The target was an ArnR1-like winged helix-turn-helix domain-containing protein from Methanobrevibacter.

Target sequence: MDKETIDAISYVQMSKYRMKVLIDLKEGLKIPSIIAESTGIRINHVSRTLKELKEKQLIIVLNPEKTQGRLYQITDLGKEVLKYIK

Starting antibody Fv, numbered sequentially along each chain: VH: QVQLQQSGPRLVRPSQTLSLTCAISGDSVSSNKVFWSWIRQSPSRGLEWLGRTYTSPYQYDDYAVSVKSRITVNPDTSRNQFTLQLNSVTPEDTALYYCARSKARPNSPHLYFDYWGQGTLVTVSS VL: QSALTQPASVSGSPGQSITISCTGTSSDIGGYDLVSWYQQHPDKAPKVLLYEVSKRASGVSSRFSGSKSGNTASLTISGLQAEDQADYHCSSYAKGKGYVFGGGTKLTVL

The two are predicted to dock like this:
């Protein structure tokens, strides 16, 4: 297991929000309002969490040209990290 | 093997609604890994992306600005198909219409159309 | 007008190499590595050849290669064959617009 994956596991485990959002995105592509609905996390916390996960390359935006209704997808790194938590 | 089979009328009168269907085999319209699109082609405009749908776990639709006031793309999970409806057509909407699949790449926002229907030439004329 | 500029036609002889250009701006081809190329034979649907500038789709011959420099992407076809006679379309992600196509290039094999 490489250093990037080890660091990402710790990063996700340190935050209940990061863990919940990353798990939620394994179900499919979602916009922030749908993530908030399915996780029970308030939208402003979802937005912050998405930024954190994106900065670590655990998720990507598929329609980055939009300012609203951005569609998020879990990356291969994100899926790998989920194998080692919970 | 993924295959896309198109159907629908080939002649539509101005002001009416153009309606086309794309039946999917070898994949699911509700796949959480792909988008389903309509693209048209004319001699004057070339290829033109019209819109897409993504159905699972939440329906997400996205339309080209040029047609967004007139277009609807609807998935039908029970029949494993998706439709194009284009309202208030004019002769400018005469084109060869394709349905197409695009895969979301897990590490890139790149969209490319890997499977296409056979095409339906729709003429808008009195 | 198409968002991306391609030559209207190009030609070559069997066995030669040819290159088709696709020119945009820093807001599309220049800013992203998200160029695709499609081959379209008469009366057929387009078929993807390349994606992400240079990656070949499944089953596509290594005679097809792609590159970009600045705001221009290029499709190169080496060892031209008669069946390569077709229309070729480029596409790219474009900031603020999403997904755009070039006007197409007709390749004639003489």
């Amino acid at each position: 297991m490489d250093k990037e994956t080890i660091d990402a596991i710790s990063y996700v485990q340190m935050s209940k929000y990061r863990m919940k959002v990353l798990i939620d995105l394994k179900e499919g592509l979602k916009i922030p309002s749908i993530i908030a609905e399915s996780t029970g996390i308030r939208i402003n916390h979802v937005s912050r969490t998405l930024k954190e996960l994106k900065e670590k390359q655990l998720i990507i935006v598929l329609n980055p040209e939009k300012t609203q209704g951005r569609l998020y997808q879990i990356t291969d790194l994100g899926k790998e990290v989920l194998k080692y938590i919970k | 093997q993924v295959q896309l089979q198109q159907s629908g009328p080939r002649l539509v009168r101005p002001s009416q609604t153009l309606s086309l269907t794309c039946a999917i085999s070898g994949d699911s319209v509700s796949s959480n890994k792909v988008f389903w699109s309509w693209i048209r082609q004319s001699p004057s405009r070339g290829l033109e992306w019209l819109g897409r749908t993504y159905t699972s776990p939440y329906q997400y639709d996205d339309y080209a600005v040029s047609v967004k006031s007139r277009i609807t793309v609807n998935p039908d999970t029970s029949r494993n198909q998706f439709t194009l409806q284009l309202n208030s057509v004019t002769p400018e909407d005469t084109a060869l219409y394709y349905c197409a699949r695009s895969k979301a790449r897990p590490n890139s926002p790149h969209l490319y159309f890997d499977y296409w229907g056979q095409g339906t030439l729709v003429t808008v004329s009195s | 007008q198409s968002a991306l500029t391609q030559p209207a036609s190009v030609s070559g002889s069997p066995g030669q190499s040819i290159t088709i250009s696709c020119t945009g701006t820093s807001s599309d081809i220049g800013g992203y590595d998200l160029v695709s190329w499609y081959q379209q034979h008469p009366d057929k649907a387009p078929k993807v050849l390349l994606y992400e500038v240079s990656k070949r789709a499944s089953g596509v011959s290594s005679r097809f290669s792609g590159s970009k420099s600045g705001n221009t992407a290029s499709l190169t076809i080496s060892g031209l064959q008669a069946e390569d006679q077709a229309d070729y379309h480029c596409s790219s992600y474009a900031k603020g617009k999403g997904y755009v196509f070039g006007g197409g290039t007709k390749l004639t094999v003489l």

All structures and effects on binding described here were predicted by computation, and none was measured.

## Candidate 1

Heavy Pro106 to Arg and heavy Pro109 to Leu together lowered predicted affinity relative to the starting design. In CDR-H3, Pro106 had rested against target Asp76, while Pro109 had grazed target Ile60, Val61 and Leu62. The variant could not be placed reliably on the target. Proline restricts the backbone, so replacing both may have loosened the loop.

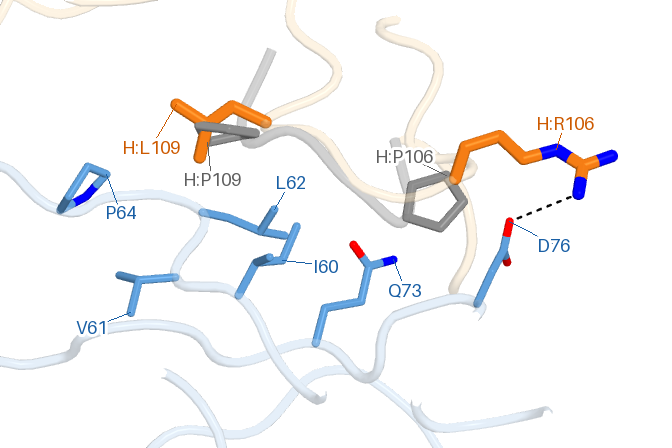
Heavy Pro106 to Arg and Pro109 to Leu, with old side chains in gray, new ones in orange, and target residues including Ile60, Leu62 and Asp76 in blue. The close-ups each come from a single predicted structure, whose polar contacts are dashed; the text counts only contacts that most of the models share.

## Candidate 2

With heavy Tyr60 to Trp and heavy Asn107 to Trp, computed binding went down. Tyr60 in CDR-H2 had lain against target Ile31 and Leu71 and hydrogen-bonded to Asn63. Asn107 in CDR-H3 had bonded to both the side chain and backbone of target Asp76. No dependable binding mode emerged, but bulky indoles might struggle to reproduce these polar contacts.

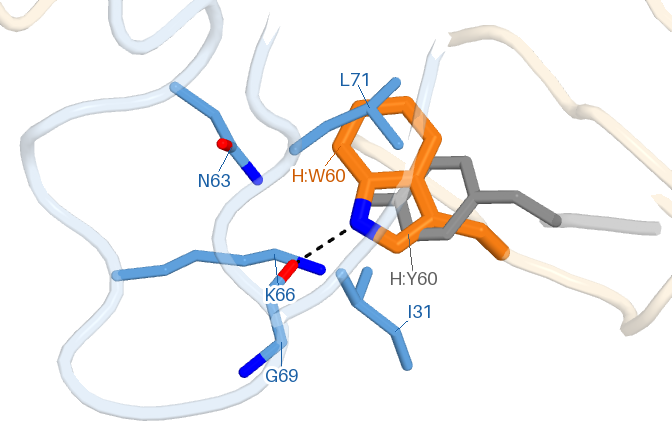
Heavy Tyr60 to Trp, with target Ile31, Asn63 and Leu71.

## Candidate 3

The pairing of heavy Tyr60 to Pro with heavy Ala104 to Leu underperformed in silico. Proline removed the ring and hydroxyl that had met target Ile31, Leu71 and Asn63, while leucine enlarged a small CDR-H3 residue already touching target Leu62. Lost contacts, backbone strain and crowding were all plausible causes, though the new complex was too uncertain to distinguish them.

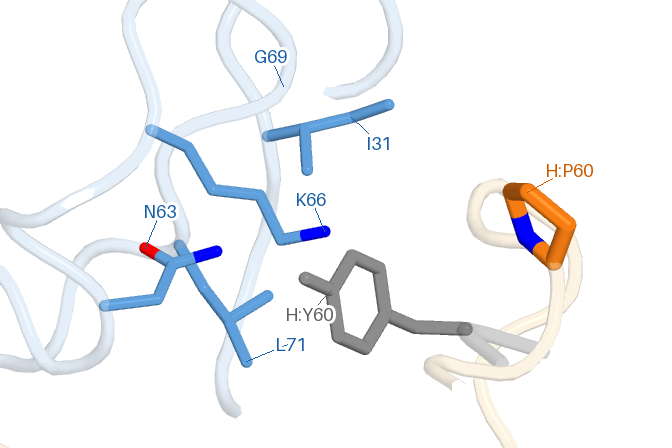
Heavy Tyr60 to Pro, overlaid on the earlier design's pose, with target Ile31, Asn63 and Leu71.

## Candidate 4

Predicted affinity fell when heavy Tyr60 to His was combined with heavy Asn107 to Tyr. Histidine is smaller and more polar than tyrosine and may have covered target Ile31 and Leu71 less well. Tyrosine, in turn, may have been too long to preserve the asparagine's hydrogen bonds to target Asp76. The variant's own contacts remained unresolved.

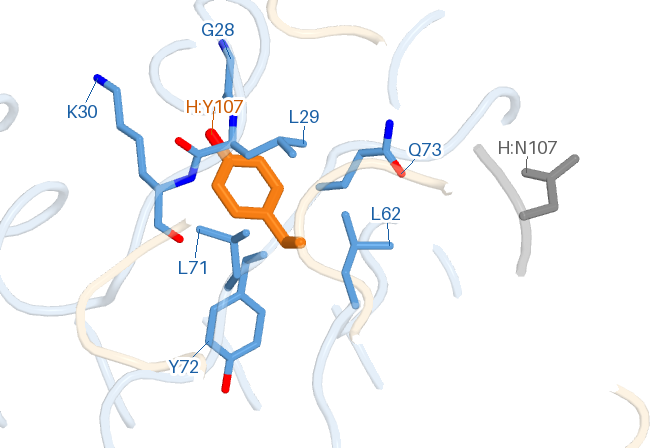
Heavy Asn107 to Tyr, superimposed on the earlier design's pose, with target Leu29, Leu62, Leu71 and Gln73.

## Candidate 5

Heavy Ser56 to Ile and heavy Tyr60 to Arg, both in CDR-H2, were jointly expected to hurt binding. Ser56 had made no lasting contact with the target. Arginine replaced the ring beside target Ile31 and Leu71 with a flexible, charged group, probably a poor match for that nonpolar surface, although there was no trustworthy structure to confirm this.

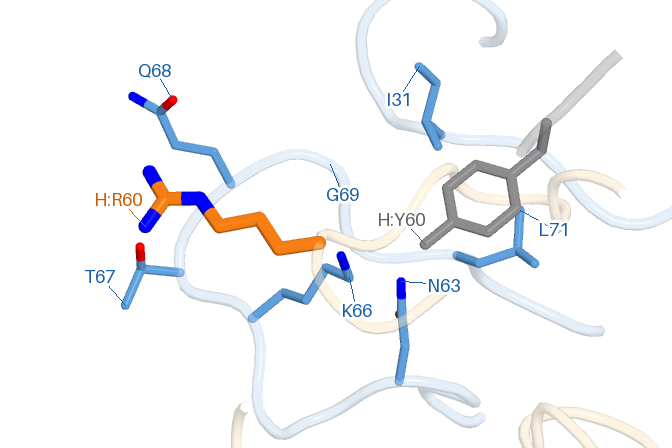
Heavy Tyr60 to Arg, placed on the earlier design's pose, with target Ile31, Asn63, Lys66 and Leu71.

## Candidate 6

This candidate carried heavy Arg52 to Ser and light Tyr93 to Trp, and its computed binding went down. Arg52 in CDR-H2 had only brushed target Asn63. Tyr93 in CDR-L3 had leaned on target Pro64 and Glu65 and hydrogen-bonded to the Glu65 backbone. The larger ring may have fitted this loop poorly, but the variant's placement was uncertain, and either substitution could have been responsible.

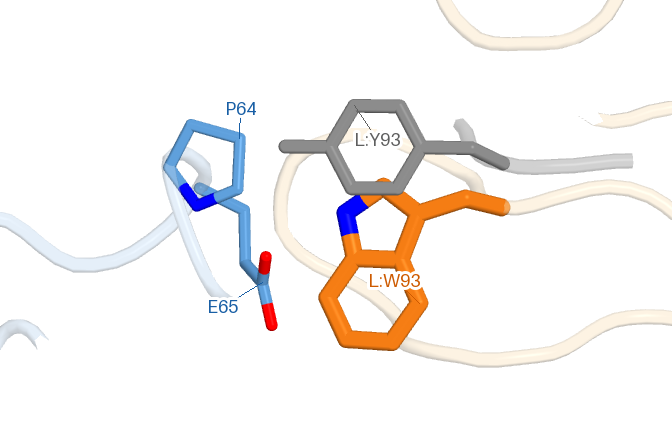
Light Tyr93 to Trp, overlaid on the earlier design's pose, with target Pro64 and Glu65.

## Candidate 7

Combining heavy Tyr54 to Met with heavy Pro106 to His lowered predicted affinity, leaving the starting design as the running best. Tyr54 in CDR-H2 had touched target Leu29 and hydrogen-bonded to its backbone, and Pro106 had sat against target Asp76. Methionine lacks both ring and hydroxyl, and histidine frees a backbone that proline constrains. Without a clear bound arrangement, these were only possible explanations.

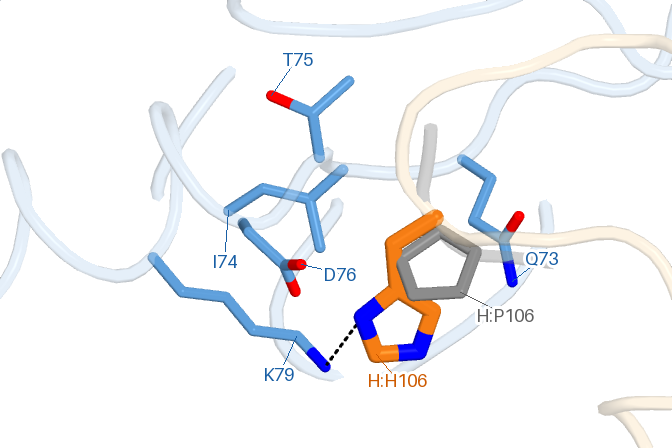
Heavy Pro106 to His, with target Gln73, Thr75, Asp76 and Lys79.

## Candidate 8

With heavy Val34 to Ser and heavy Tyr58 to Trp, predicted affinity rose sharply, and both substitutions were carried forward. Heavy position 34 in CDR-H1 had no persistent target contact before or after. In CDR-H2, Tyr58 had touched only target Ile34, whereas Trp58 spread over Lys30, Ile31 and Ile34 and hydrogen-bonded to the Leu29 backbone. An aromatic ring with a hydrogen-bond donor appeared to suit this patch, though an indirect contribution from Ser34 could not be excluded.

Elsewhere, heavy Arg105 gained a backbone hydrogen bond to target Gln73, and heavy Pro57 met target Glu27. Against this, heavy Phe35 and Ala104 left target Leu62, heavy Tyr60 left target Ile31, and heavy Lys33 approached the like-charged target Lys79.

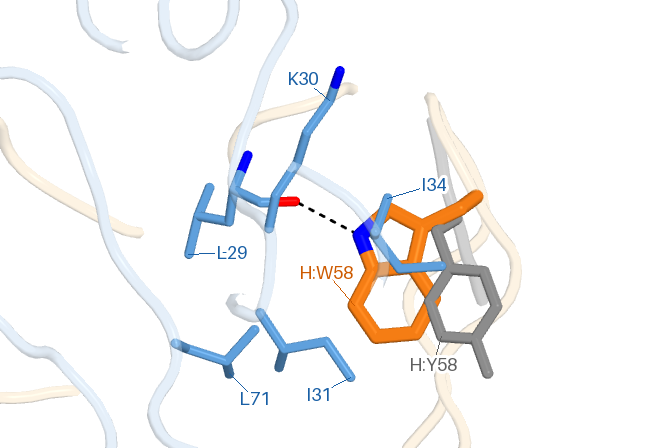
Heavy Tyr58 to Trp, with target Leu29, Lys30, Ile31 and Ile34.

## Candidate 9

A candidate bearing heavy Tyr54 to Ile and heavy Tyr60 to Trp underperformed the running best by a wide margin in silico. Each tyrosine had combined packing with a hydrogen bond, Tyr54 at target Leu29 and Tyr60 at target Leu71 and Asn63. The new contacts could not be assigned, but the result suggested that hydrophobic bulk alone could not replace this pair.

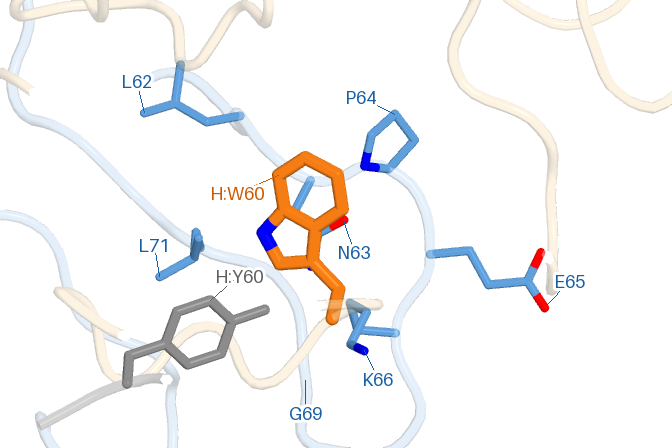
Heavy Tyr60 to Trp, superimposed on the earlier design's pose, with target Asn63, Lys66, Gly69 and Leu71.

## Candidate 10

Computed binding went down steeply with heavy Pro57 to Arg and heavy Arg105 to Asp. Pro57 in CDR-H2 had fitted against target Glu27 and Gly28, but arginine scarcely reached Glu27 despite its complementary charge. In CDR-H3, Asp105 lost the backbone hydrogen bond to target Gln73, only skimming that residue and Ile60. Heavy Asn107 also lost its bond to the target Asp76 backbone, which suggested that the loop had shifted.

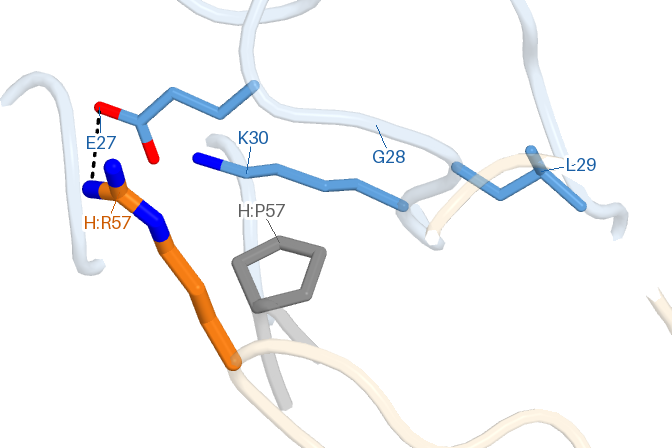
Heavy Pro57 to Arg, with target Glu27, Gly28, Leu29 and Lys30.

## Candidate 11

Heavy Pro57 to Leu together with heavy Trp58 to Ser was expected to hurt binding severely. Leu57 touched target Ile31 instead of Glu27 and Gly28. Ser58 kept none of the indole's contacts with target Leu29, Lys30, Ile31 and Ile34, and heavy Tyr54 lost its hydrogen bond to the Leu29 backbone. Serine was probably too small to cover this patch, although its effect was not isolated.

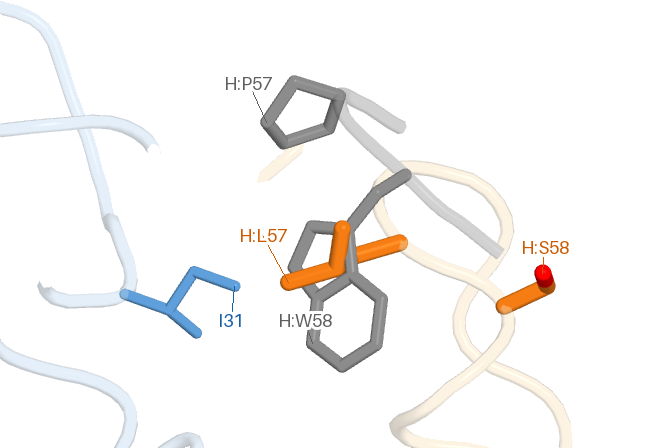
Heavy Trp58 to Ser and Pro57 to Leu, with the old binder overlaid on the new pose and target Ile31 shown.

## Candidate 12

Heavy Pro57 to Leu together with light Tyr93 to Val raised predicted affinity, giving a new running best. Leu57 kept the contact with target Glu27 but not Gly28. Light Tyr93 had by then been resting only on target Pro64, and valine met Glu65 instead. These local exchanges did not readily explain the gain. Heavy Trp58, however, now also packed against target Leu29 and Leu71, so the pair may have let CDR-H2 settle more closely.

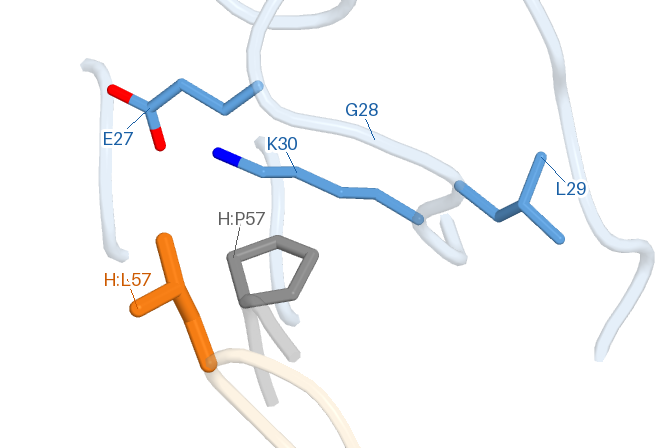
Heavy Pro57 to Leu, with target Glu27, Gly28, Leu29 and Lys30.

## Candidate 13

Predicted affinity fell sharply after heavy Phe35 to Ser and light Gly98 to Asn. Phe35 in CDR-H1 had bridged target Leu29 and Leu71, a nonpolar surface that a small polar residue was unlikely to cover. Gly98 in CDR-L3 had been in marginal contact with target Glu65 and Lys66, and adding a side chain may have disturbed its loop. Modelling gave no reliable complex in which to check either idea.

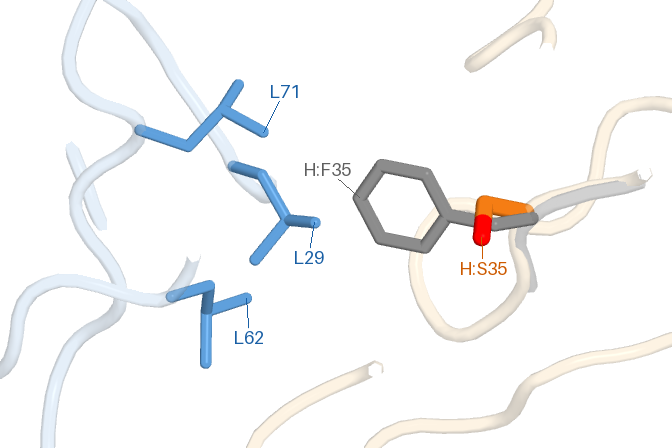
Heavy Phe35 to Ser, placed on the earlier design's pose, with target Leu29, Leu62 and Leu71.

## Candidate 14

The combination of heavy Arg52 to Phe and light Gly96 to Asp outperformed the running best in silico and replaced it. Arg52 had been forming a salt bridge with target Glu65, whereas Phe52 made no consistent target contact. In CDR-L3, Asp96 preserved glycine's backbone-to-backbone hydrogen bond with Glu65. It also packed against target Thr67 and bonded to its side chain and backbone, both of which offer donors suited to a carboxylate.

Heavy Tyr60 regained target Ile31 and added packing and a hydrogen bond at the Gly69 backbone, while heavy Asp62 no longer lay close to the like-charged target Glu65. Together these changes may have outweighed the lost salt bridge.

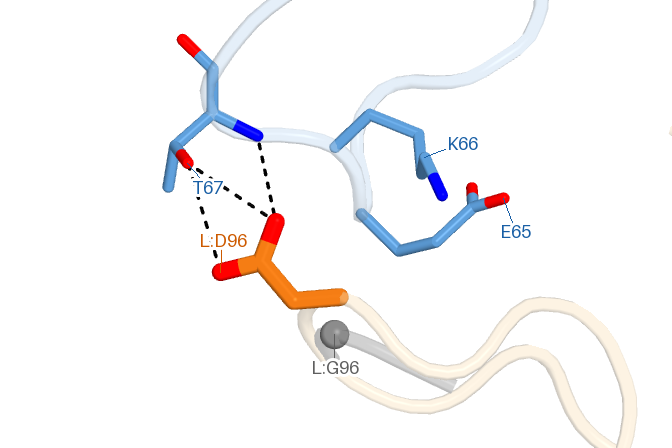
Light Gly96 to Asp, with target Glu65, Lys66 and Thr67.

## Candidate 15

Heavy Trp58 to Tyr and heavy Arg105 to Ile left computed binding essentially unchanged and were not retained. Tyr58 gave up packing against target Ile31 and Leu71 but still covered Leu29, Lys30 and Ile34, and it hydrogen-bonded to the Ile31 backbone as well as that of Leu29. Ile105 kept the bond to target Gln73, which used the antibody's backbone, and heavy Pro109 gained contact with target Leu62. In this setting, either aromatic residue seemed serviceable at heavy position 58.

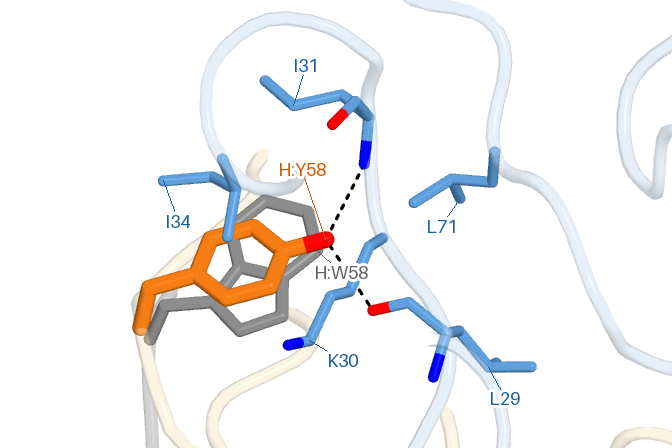
Heavy Trp58 to Tyr, with target Leu29, Lys30, Ile31, Ile34 and Leu71.

## Candidate 16

With heavy Tyr54 to Leu and light Leu34 to Gln, predicted affinity fell. Leu54 still touched target Leu29, but heavy Trp58 stopped packing there, while heavy Phe35 picked up target Leu62. In CDR-L1, Leu34 had rested on target Pro64, whereas glutamine only grazed Pro64 and Glu65. Poorer nonpolar contact at either site could have accounted for the decline.

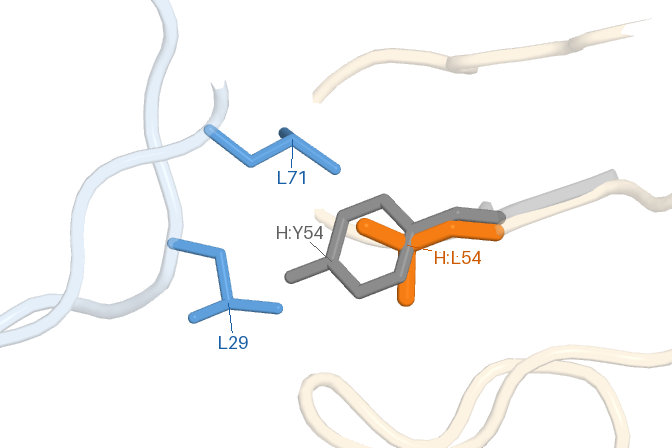
Heavy Tyr54 to Leu, with target Leu29 and Leu71.

## Candidate 17

Heavy Pro106 to Val and heavy Asn107 to Leu sent computed binding far down. Pro106 had lightly skirted target Ile60 and the stretch from Gln73 to Asp76, and valine made firmer contact with Thr75. Leu107, however, lacked asparagine's amide, lost the hydrogen bonds to target Asp76 and hardly reached it. The backbone bond from heavy Arg105 to target Gln73 also disappeared, suggesting that CDR-H3 had lost its polar anchoring.

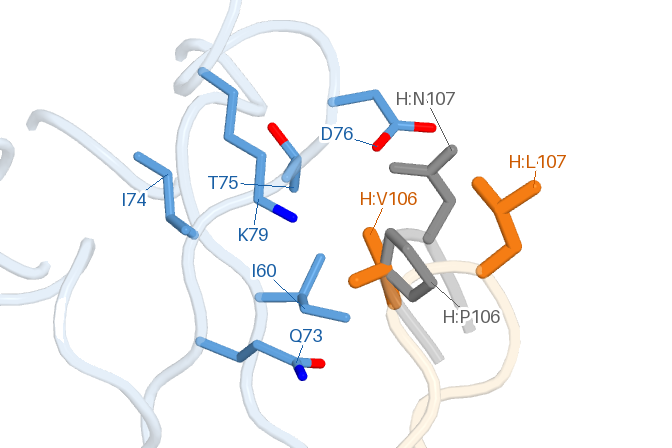
Heavy Pro106 to Val and Asn107 to Leu, with target Gln73, Thr75 and Asp76.

## Final design

Candidate 14 was the best overall, with predicted affinity far above that of the start. It carried heavy Val34 to Ser, Arg52 to Phe, Pro57 to Leu and Tyr58 to Trp, along with light Tyr93 to Val and Gly96 to Asp. Its interface was modelled with confidence.

Final sequence: VH: QVQLQQSGPRLVRPSQTLSLTCAISGDSVSSNKSFWSWIRQSPSRGLEWLGFTYTSLWQYDDYAVSVKSRITVNPDTSRNQFTLQLNSVTPEDTALYYCARSKARPNSPHLYFDYWGQGTLVTVSS VL: QSALTQPASVSGSPGQSITISCTGTSSDIGGYDLVSWYQQHPDKAPKVLLYEVSKRASGVSSRFSGSKSGNTASLTISGLQAEDQADYHCSSVAKDKGYVFGGGTKLTVL

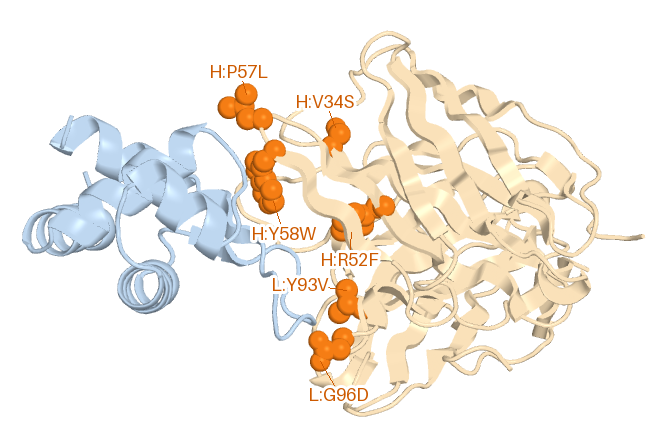
The final complex, with the target in pale blue, the antibody in pale orange, and side chains that differ from the start as orange spheres.

## What the predictions favored

The predictions favored an aromatic cluster over target Leu29, Ile31, Ile34 and Leu71, made of heavy Phe35, Tyr54, Tyr60 and either Trp or Tyr at position 58. Rings that could also hydrogen-bond suited heavy positions 58 and 60, where they reached the target backbone and Asn63.

Around this cluster, the favored design used short polar side chains, with heavy Asn107 at target Asp76 and light Asp96 at target Thr67. Heavy framework Asp62 paired with target Lys66, and heavy position 105 bonded to target Gln73 through its backbone as either Arg or Ile. Light Tyr32, Leu34 and Val93 supplied packing along target Pro64 and Glu65.

Because substitutions came in pairs, single-position preferences remained inferences. Within that limit, the predictions argued against replacing heavy Tyr54, Tyr60, Pro106 or Asn107, shrinking heavy position 35 or 58 to serine, or combining Arg at heavy 57 with Asp at heavy 105.